# Supplementary Note: Sequence Changes in an Antibody Fv Against a DUF5655 Domain-Containing Protein

Target, DUF5655 domain-containing protein from Acidaminobacter (possibly one domain of it): MKGYRYRFNGHGFNLIKVISRIIGSNFEPVFFEDRVEFVNKDGAVFMTLFNDPDNIKLVFRVSVPKLEGVTEAHIETPDGHVNLWTYLGDKVEDAVFLSEIALANYNSHHETEA

Starting antibody Fv, heavy chain then light chain, each numbered sequentially: VH: EVQLQQSGGELAKPGASVKMSCKSSGYDSIFFVIHWAKQAAGAGLEWIGYIALLNGYTAYNAAFKGKATLAADKSSSTAYMAAAALTSEDSAVYYCARLSSSSASYWGQGTTLTVSS VL: DVLMTQAPLTLPVSLGDQASISCRSSQALYYYGEGDFLEWYLQKPGQSPALLIYKASNRASGVPDRFSGSGSGTDFTLKISRVEAEDLGVYYCFQSFGRPFTFGGGTKLEIK

Computed backbone of the complex, before any changes:
Amino acid sequence: MKGYRYRFNGHGFNLIKVISRIIGSNFEPVFFEDRVEFVNKDGAVFMTLFNDPDNIKLVFRVSVPKLEGVTEAHIETPDGHVNLWTYLGDKVEDAVFLSEIALANYNSHHETEA
Amino acid sequence: EVQLQQSGGELAKPGASVKMSCKSSGYDSIFFVIHWAKQAAGAGLEWIGYIALLNGYTAYNAAFKGKATLAADKSSSTAYMAAAALTSEDSAVYYCARLSSSSASYWGQGTTLTVSS
Amino acid sequence: DVLMTQAPLTLPVSLGDQASISCRSSQALYYYGEGDFLEWYLQKPGQSPALLIYKASNRASGVPDRFSGSGSGTDFTLKISRVEAEDLGVYYCFQSFGRPFTFGGGTKLEIK
């Protein structure tokens, strides 16, 4: 665990658990210097795991249950708005649960991919 | 320390193909995406796409789909960009980079491609 | 696509002047709690680009404090308080919020 993700020093072990729940879906983890994006073959991102020194931070592109630590933001764009759901907390089991729900919700909205 | 070493310049005829490389060094270099960008003479930077060395995942700017192909050799920490059916409009310096919204980024030295008849 | 529009395209200055470069995106570039995914790069003649500013306002390692970034959402500004000869070159803004990732068209900082 300790040497697996030193670029996420505060929460490297939490990253392993989140990634392991998504591996084998239609989404792949793509590692940037500051974040991991979970993308499908068409380039759509359903979830981003950000590097945070004290917390697990996940931003979802689909709705997730309103657990403690979850907030919703509306972002205005020229074509309307984009909704984002952010989990900021320290409970790995909640992060994993939210990730699995986000994946299921994304797949139901995008009926063509399995 | 992260360094990106690109292959040497290429001279090609129209219709030919080219494959250039970008070797990433440093601890855990295999984990991070390698971006590619084009800069024609006197022009700005244009994002081509990226490849994740770890799993081979690629994303492309639609303008470069069908022109550019990104590949990786995980065992050597090397990213490749190939371009086919070359025209004079493909003449440019091509950069690989580890781009970040954090305190550092890393760029290769550039590979100059010249396509002339 | 997220369009990144820079102004001016060419900025002639005298050494010691203040310089100001703008970048406007066609959509907001922020994630809640992470700031704006907007970077500034300088490409000196004959060199690869180098990072100056990340997340709109943070200076990269080794960047002098005469460089400052500001703005949020769709409007961003890079300022140089006292231009030095080593600051000459082309400045690019870059967004990594939405695919495709995009550069601005560039601003060439040059001597009058």

Every structure and every outcome below is a model's computed view of the interface, not a laboratory measurement.

## 1. Heavy-chain Y50F + heavy-chain R98K + light-chain F101I

The heavy-chain Y50F + heavy-chain R98K + light-chain F101I variant is built from the starting design, the first baseline. Toward the target, it is predicted to be by far the weaker binder, so the baseline stays. In the baseline, Y50 (CDR-H2) packs against target V30 and F32, R98 (CDR-H3) forms a salt bridge with target E33, and F101 (CDR-L3) packs against target F32. The model finds no reliable placement for the variant, so its new contacts are unknown. One possible reason is that isoleucine gives up the aromatic ring that F101 offers target F32, but the three mutations are not separated.

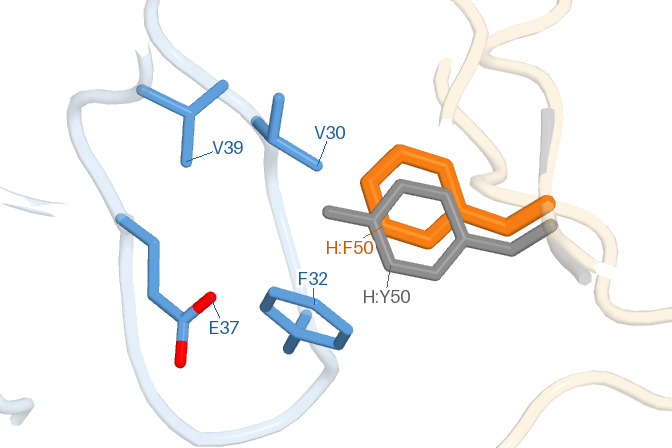
Heavy-chain Y50F laid onto the earlier design's pose, with the old side chain in gray, the new one in orange and target residues V30, F32, E37 and V39 in blue. Throughout, dashed lines are the polar contacts of just the one model drawn; the discussion ignores those that don't recur across predictions.

## 2. Heavy-chain V33G + light-chain Y31V

Per the model, heavy-chain V33G + light-chain Y31V probably impairs recognition of the target severely, and the baseline is kept. V33 (CDR-H1) pairs backbone to backbone with target F31 and packs its side chain on target F32. Y31 (CDR-L1) packs against target F50, V59, R61 and L84 and hydrogen-bonds to R61. The variant's pose is too uncertain to show what replaces these contacts. Glycine has no side chain to lay against target F32, which may contribute to the predicted loss.

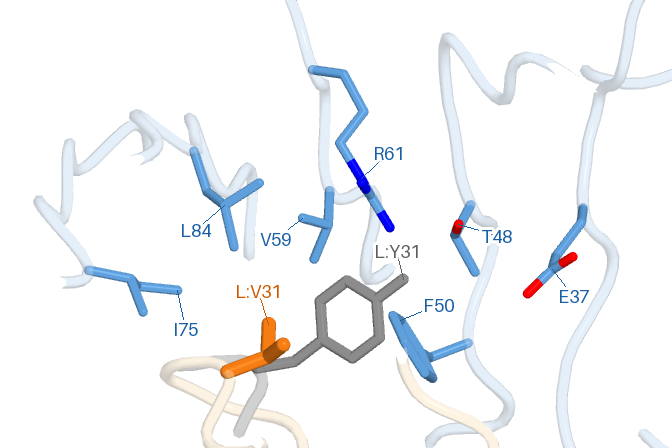
Light-chain Y31V laid onto the earlier design's pose, with target residues E37, T48, F50, V59, R61, I75 and L84.

## 3. Heavy-chain D28R + heavy-chain V33L + light-chain Y31Q

Taken together, heavy-chain D28R + heavy-chain V33L + light-chain Y31Q appears to disfavor binding strongly in the prediction. The baseline is unchanged. D28 (CDR-H1) packs on target Y6, while V33 and Y31 make the contacts with target F31 and F32 and with the F50, V59, R61 and L84 patch described above. Again the model commits to no dependable pose. Leucine is bulkier than valine and may fit poorly beside target F32, though the blame cannot be assigned to one mutation.

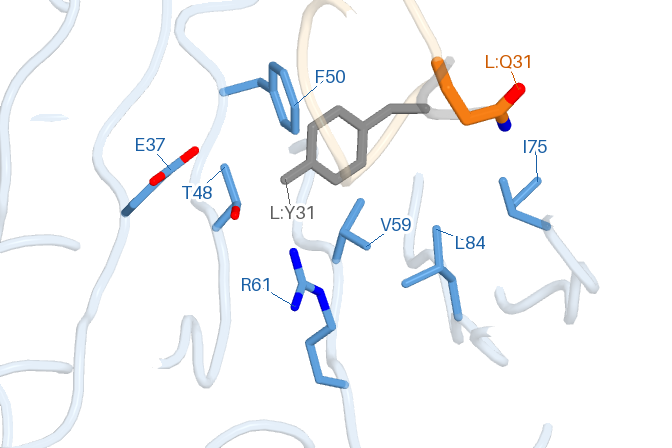
Light-chain Y31Q, with target residues E37, T48, F50, V59, R61, I75 and L84.

## 4. Heavy-chain R98K + light-chain G33Y

Heavy-chain R98K + light-chain G33Y is likely a clear setback by the model's reckoning, and the baseline stays in place. R98 (CDR-H3) holds target E33 through a salt bridge, and G33 (CDR-L1) makes a hydrogen bond to target K57 through its backbone. The replacements cannot be placed with confidence. Lysine keeps the positive charge, so charge alone does not account for the result; the large tyrosine side chain at a glycine position may disturb the loop.

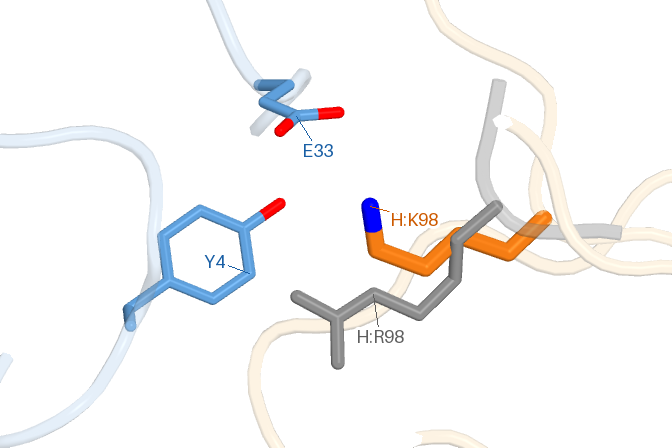
Heavy-chain R98K, with target residues Y4 and E33.

## 5. Light-chain F37R

It seems that the light-chain F37R variant binds the target about as strongly as the baseline, as far as the model can tell. It is not carried forward. F37 (CDR-L1) packs on target R35 and F50. R37 instead forms a salt bridge with target D34 while sitting close to the like-charged R35. Elsewhere, heavy-chain N55 gains a hydrogen bond to target E28. The new attraction to D34 may roughly offset the lost aromatic packing and the repulsion from R35.

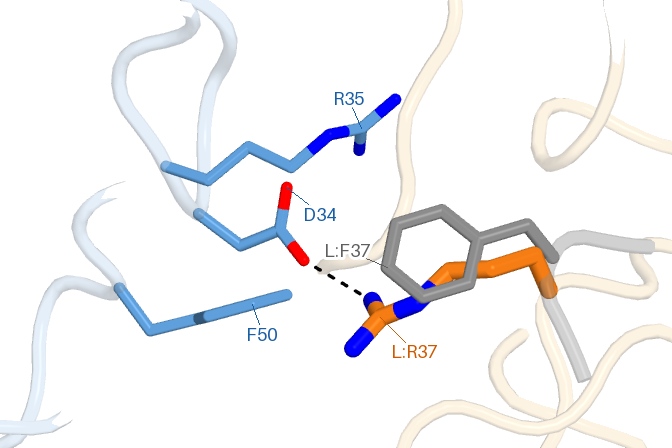
Light-chain F37R, with target residues D34, R35 and F50.

## 6. Heavy-chain F31I + light-chain Y31S

The heavy-chain F31I + light-chain Y31S variant is built from the same baseline. Toward the target, it is predicted to be the stronger binder, and it becomes the new baseline. Heavy-chain F31 (CDR-H1) makes only slight contact with target F31, whereas I31 packs on target Y6 and F31. Light-chain S31 (CDR-L1) gives up nearly all of the tyrosine's packing and its hydrogen bond to target R61, keeping a marginal touch on F50. Light-chain Q27 also loses target T77. The added nonpolar contact from I31 may outweigh these losses, but the pair is tested only together.

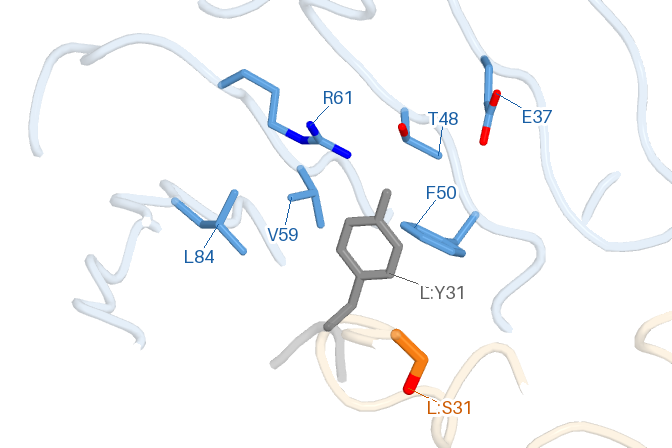
Light-chain Y31S, with target residues E37, T48, F50, V59, R61 and L84.

## 7. Heavy-chain S103V + light-chain S96I

Per the model, heavy-chain S103V + light-chain S96I probably impairs recognition of the target to a large degree. The baseline is retained. S103 (CDR-H3) has no steady target contact, and S96 (CDR-L3) makes a backbone hydrogen bond to target R35. The variant yields no trustworthy pose. These contacts do not explain the size of the drop, since a side-chain change does not in itself remove a backbone hydrogen bond.

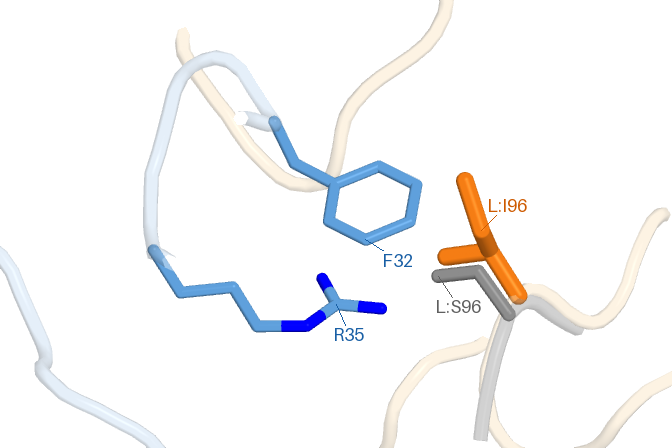
Light-chain S96I, with target residues F32 and R35.

## 8. Heavy-chain D28T + heavy-chain F32M + heavy-chain Y106I + light-chain E34D

Taken as a set, heavy-chain D28T + heavy-chain F32M + heavy-chain Y106I + light-chain E34D appears to disfavor binding strongly, again as a prediction. The baseline does not change. D28 only grazes target R5, and Y106 (CDR-H3) has no steady contact. F32 (CDR-H1) packs on target F31, F32 and E33. E34 (CDR-L1) packs on target F50 and K57, forms a salt bridge with K57 and lies near the like-charged D52. No new contacts can be read with confidence. Methionine lacks the aromatic ring that F32 presents to two target phenylalanines, which may matter here.

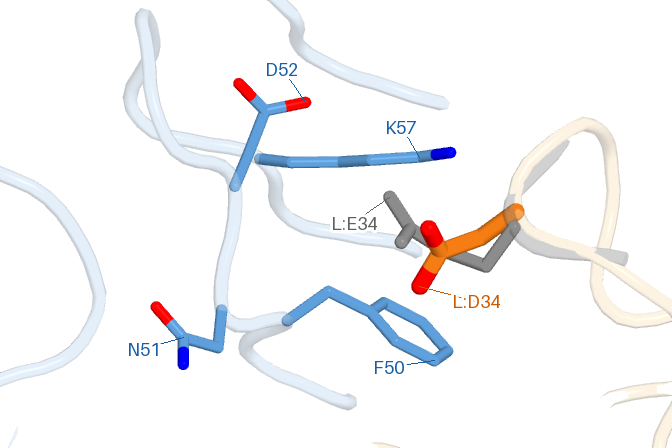
Light-chain E34D laid onto the earlier design's pose, with target residues F50, N51, D52 and K57.

## 9. Heavy-chain Y57N + light-chain S31Y + light-chain E34V

Heavy-chain Y57N + light-chain S31Y + light-chain E34V is likely an improvement in the model's view, and it is carried forward as the baseline. N57 (CDR-H2) keeps packing on target V30 but loses V39 and a hydrogen bond to the backbone of N40. Y31 regains target F50, V59 and L84. V34 gives up the salt bridge with target K57, along with the nearby like charge of D52, yet still packs on F50 and K57. Light-chain Q27 regains T77, and Y32 shifts from K57 to T71 and T86, while Y30 loses I75. The restored aromatic surface at light-chain 31 may help, but the three mutations share the credit.

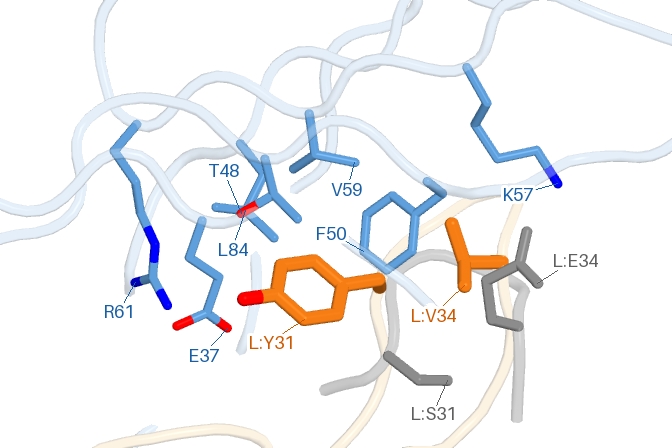
Light-chain E34V and S31Y, with target residues E37, T48, F50, K57, V59, R61 and L84.

## 10. Heavy-chain S102R

It seems that the heavy-chain S102R variant binds the target about as strongly as the baseline, according to the prediction, so the baseline remains. S102 (CDR-H3) only brushes target E33. R102 packs on target Y6 instead, and the neighboring S101 gains a hydrogen bond to target D34. These added contacts bring no clear predicted gain, and the contact list does not say why.

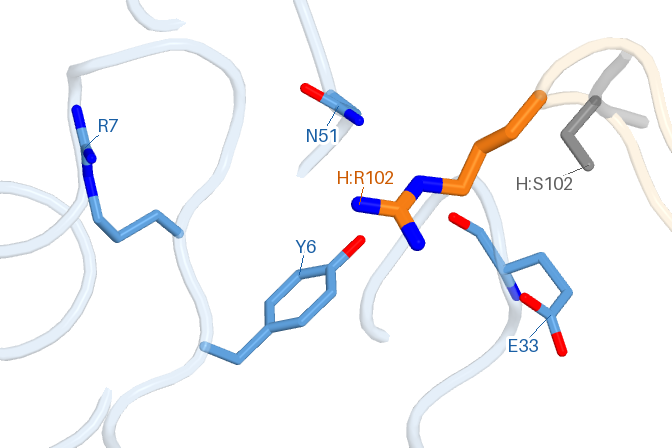
Heavy-chain S102R, with target residues Y6, R7, E33 and N51.

## 11. Heavy-chain F32Y + heavy-chain S102R + light-chain F97Y

The heavy-chain F32Y + heavy-chain S102R + light-chain F97Y variant is built from the baseline. Toward the target, it is predicted to be plainly the weaker binder, and it is set aside. Y32 retains all of F32's packing, on target Y6, F31, F32 and E33. R102 makes only a marginal contact with target N51. Y97 (CDR-L3) keeps F97's light touches on R61 and L84 and adds one on I75. Contacts this similar do not explain the decline.

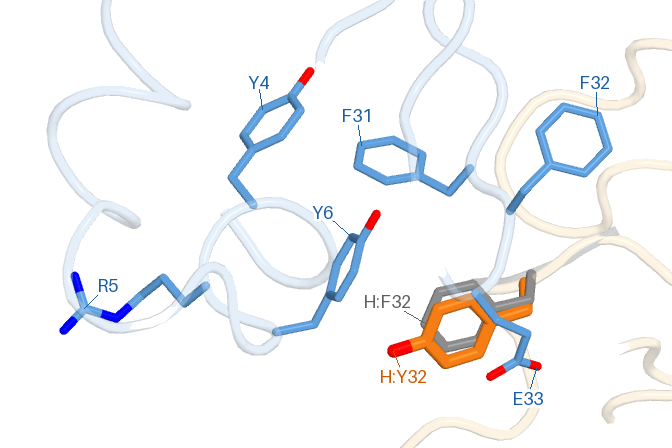
Heavy-chain F32Y, with target residues Y4, R5, Y6, F31, F32 and E33.

## 12. Heavy-chain Y50F + heavy-chain S100L + light-chain V34A + light-chain F37W

Per the model, heavy-chain Y50F + heavy-chain S100L + light-chain V34A + light-chain F37W probably impairs recognition of the target severely. The baseline stands. Y50 packs on target V30 and F32, S100 (CDR-H3) on E33, V34 on F50 and K57, and F37 on R35 and F50. The model offers no firm pose for the replacements. Alanine's smaller nonpolar surface at light-chain 34 may weaken the packing on F50, but four simultaneous mutations leave the cause open.

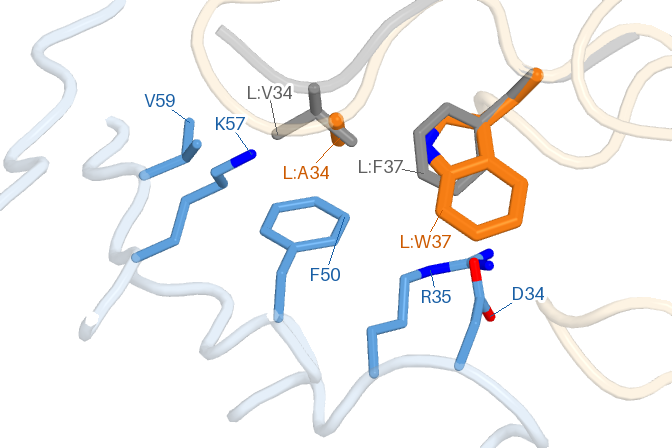
Light-chain F37W and V34A laid onto the earlier design's pose, with target residues D34, R35, F50, K57 and V59.

## 13. Heavy-chain F32Y + heavy-chain S102R + light-chain F97Y + light-chain P100A

Taken together, heavy-chain F32Y + heavy-chain S102R + light-chain F97Y + light-chain P100A appears to favor binding in the prediction, and the variant becomes the baseline. Y32 still packs on target F31, F32 and E33, and R102 now hydrogen-bonds to the backbone of N51. In CDR-L3, G98 gains a backbone hydrogen bond to target R35, and R99 packs on F32 and E37. Lost are the G33 backbone bond to K57, F37's packing on R35 and a K55 salt bridge with D34. Only P100A separates this variant from the weaker-predicted one in section 11, so it accounts for the difference between them. Neither P100 nor A100 steadily touches the target; alanine may act indirectly, by relaxing the constraint proline places on the loop.

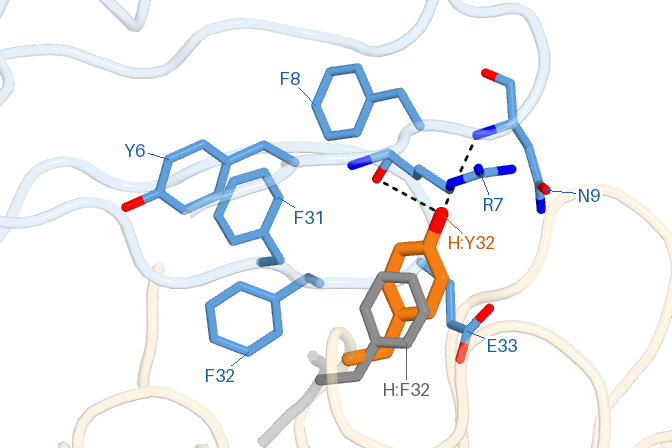
Heavy-chain F32Y, with target residues Y6, R7, F8, N9, F31, F32 and E33.

## 14. Heavy-chain Y32I + heavy-chain S100A + heavy-chain S101F + light-chain S96A

Heavy-chain Y32I + heavy-chain S100A + heavy-chain S101F + light-chain S96A is likely a large setback, as modelled, and the baseline is kept. Y32 packs on target F31, F32 and E33, S100 lightly touches E33 and D34, S101 packs on E33, and S96 makes its backbone hydrogen bond to R35. The variant's own contacts cannot be resolved. Losing the aromatic ring at heavy-chain 32 is a plausible contributor, though not an isolated one.

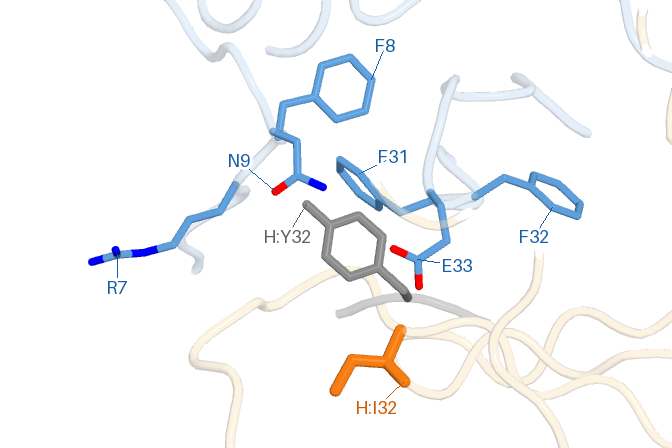
Heavy-chain Y32I laid onto the earlier design's pose, with target residues R7, F8, N9, F31, F32 and E33.

## 15. Light-chain Y97W

It seems that the light-chain Y97W variant binds the target more strongly than the baseline, by the model's estimate, and it replaces it. Y97 (CDR-L3) only skims target R35, I75 and L84, whereas W97 packs firmly on I75. Light-chain Q27 gains target P78 and G33 recovers its backbone hydrogen bond to K57, while R99 loses F32. Tryptophan's larger aromatic surface probably suits the nonpolar I75. As a single mutation, this one earns its predicted gain unaided.

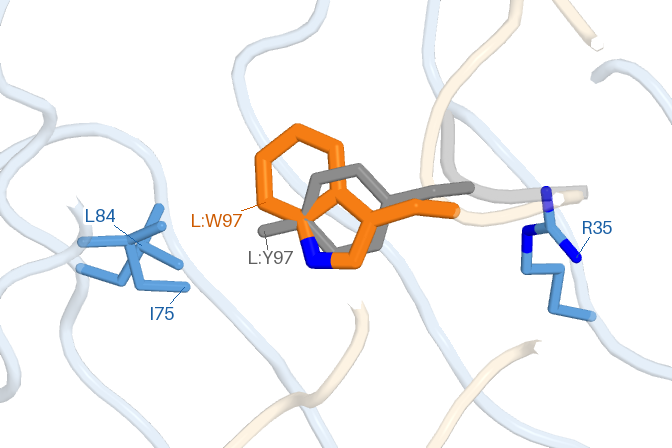
Light-chain Y97W, with target residues R35, I75 and L84.

## Final design and what the target favors

The last baseline is the best design overall, and it is predicted to bind far more strongly than the starting design: VH: EVQLQQSGGELAKPGASVKMSCKSSGYDSIIYVIHWAKQAAGAGLEWIGYIALLNGNTAYNAAFKGKATLAADKSSSTAYMAAAALTSEDSAVYYCARLSSRSASYWGQGTTLTVSS VL: DVLMTQAPLTLPVSLGDQASISCRSSQALYYYGVGDFLEWYLQKPGQSPALLIYKASNRASGVPDRFSGSGSGTDFTLKISRVEAEDLGVYYCFQSWGRAFTFGGGTKLEIK

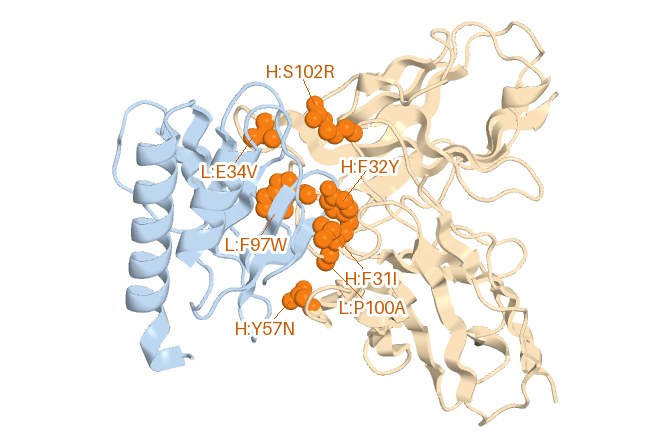
The whole final complex, with the target in pale blue, the binder in pale orange and the side chains that differ from the start as orange spheres.

The predictions favor a heavy chain that covers target V30, F31 and F32 with nonpolar and aromatic side chains, and meets E33 with a positive charge. I31, Y32, V33, Y50 and L54 supply the packing, and R98 the salt bridge. At heavy-chain 32, phenylalanine and tyrosine both appear in favored designs, while methionine and isoleucine appear only in disfavored ones. V33, Y50 and R98 are best left alone, as every variant that changes them is predicted to be weaker, though always alongside other mutations.

On the light chain, the predictions favor Y31 against target F50, V59 and L84, a valine at 34 against F50 and K57, and a tryptophan at 97 against I75. The benefit of tryptophan is isolated; those of Y31 and V34 are not. The salt bridge from E34 to K57 seems dispensable, since a favored variant lacks it. F37 tolerates arginine without clear gain or loss. P100A helps in the one background where it can be isolated, a reminder that a residue without target contact can still matter.

Changes to light-chain G33, S96 and F101 are worth avoiding, with the caveat that each is tested only in company. Extra contacts are no guarantee either: S102R gains some, yet alone is predicted to be neutral.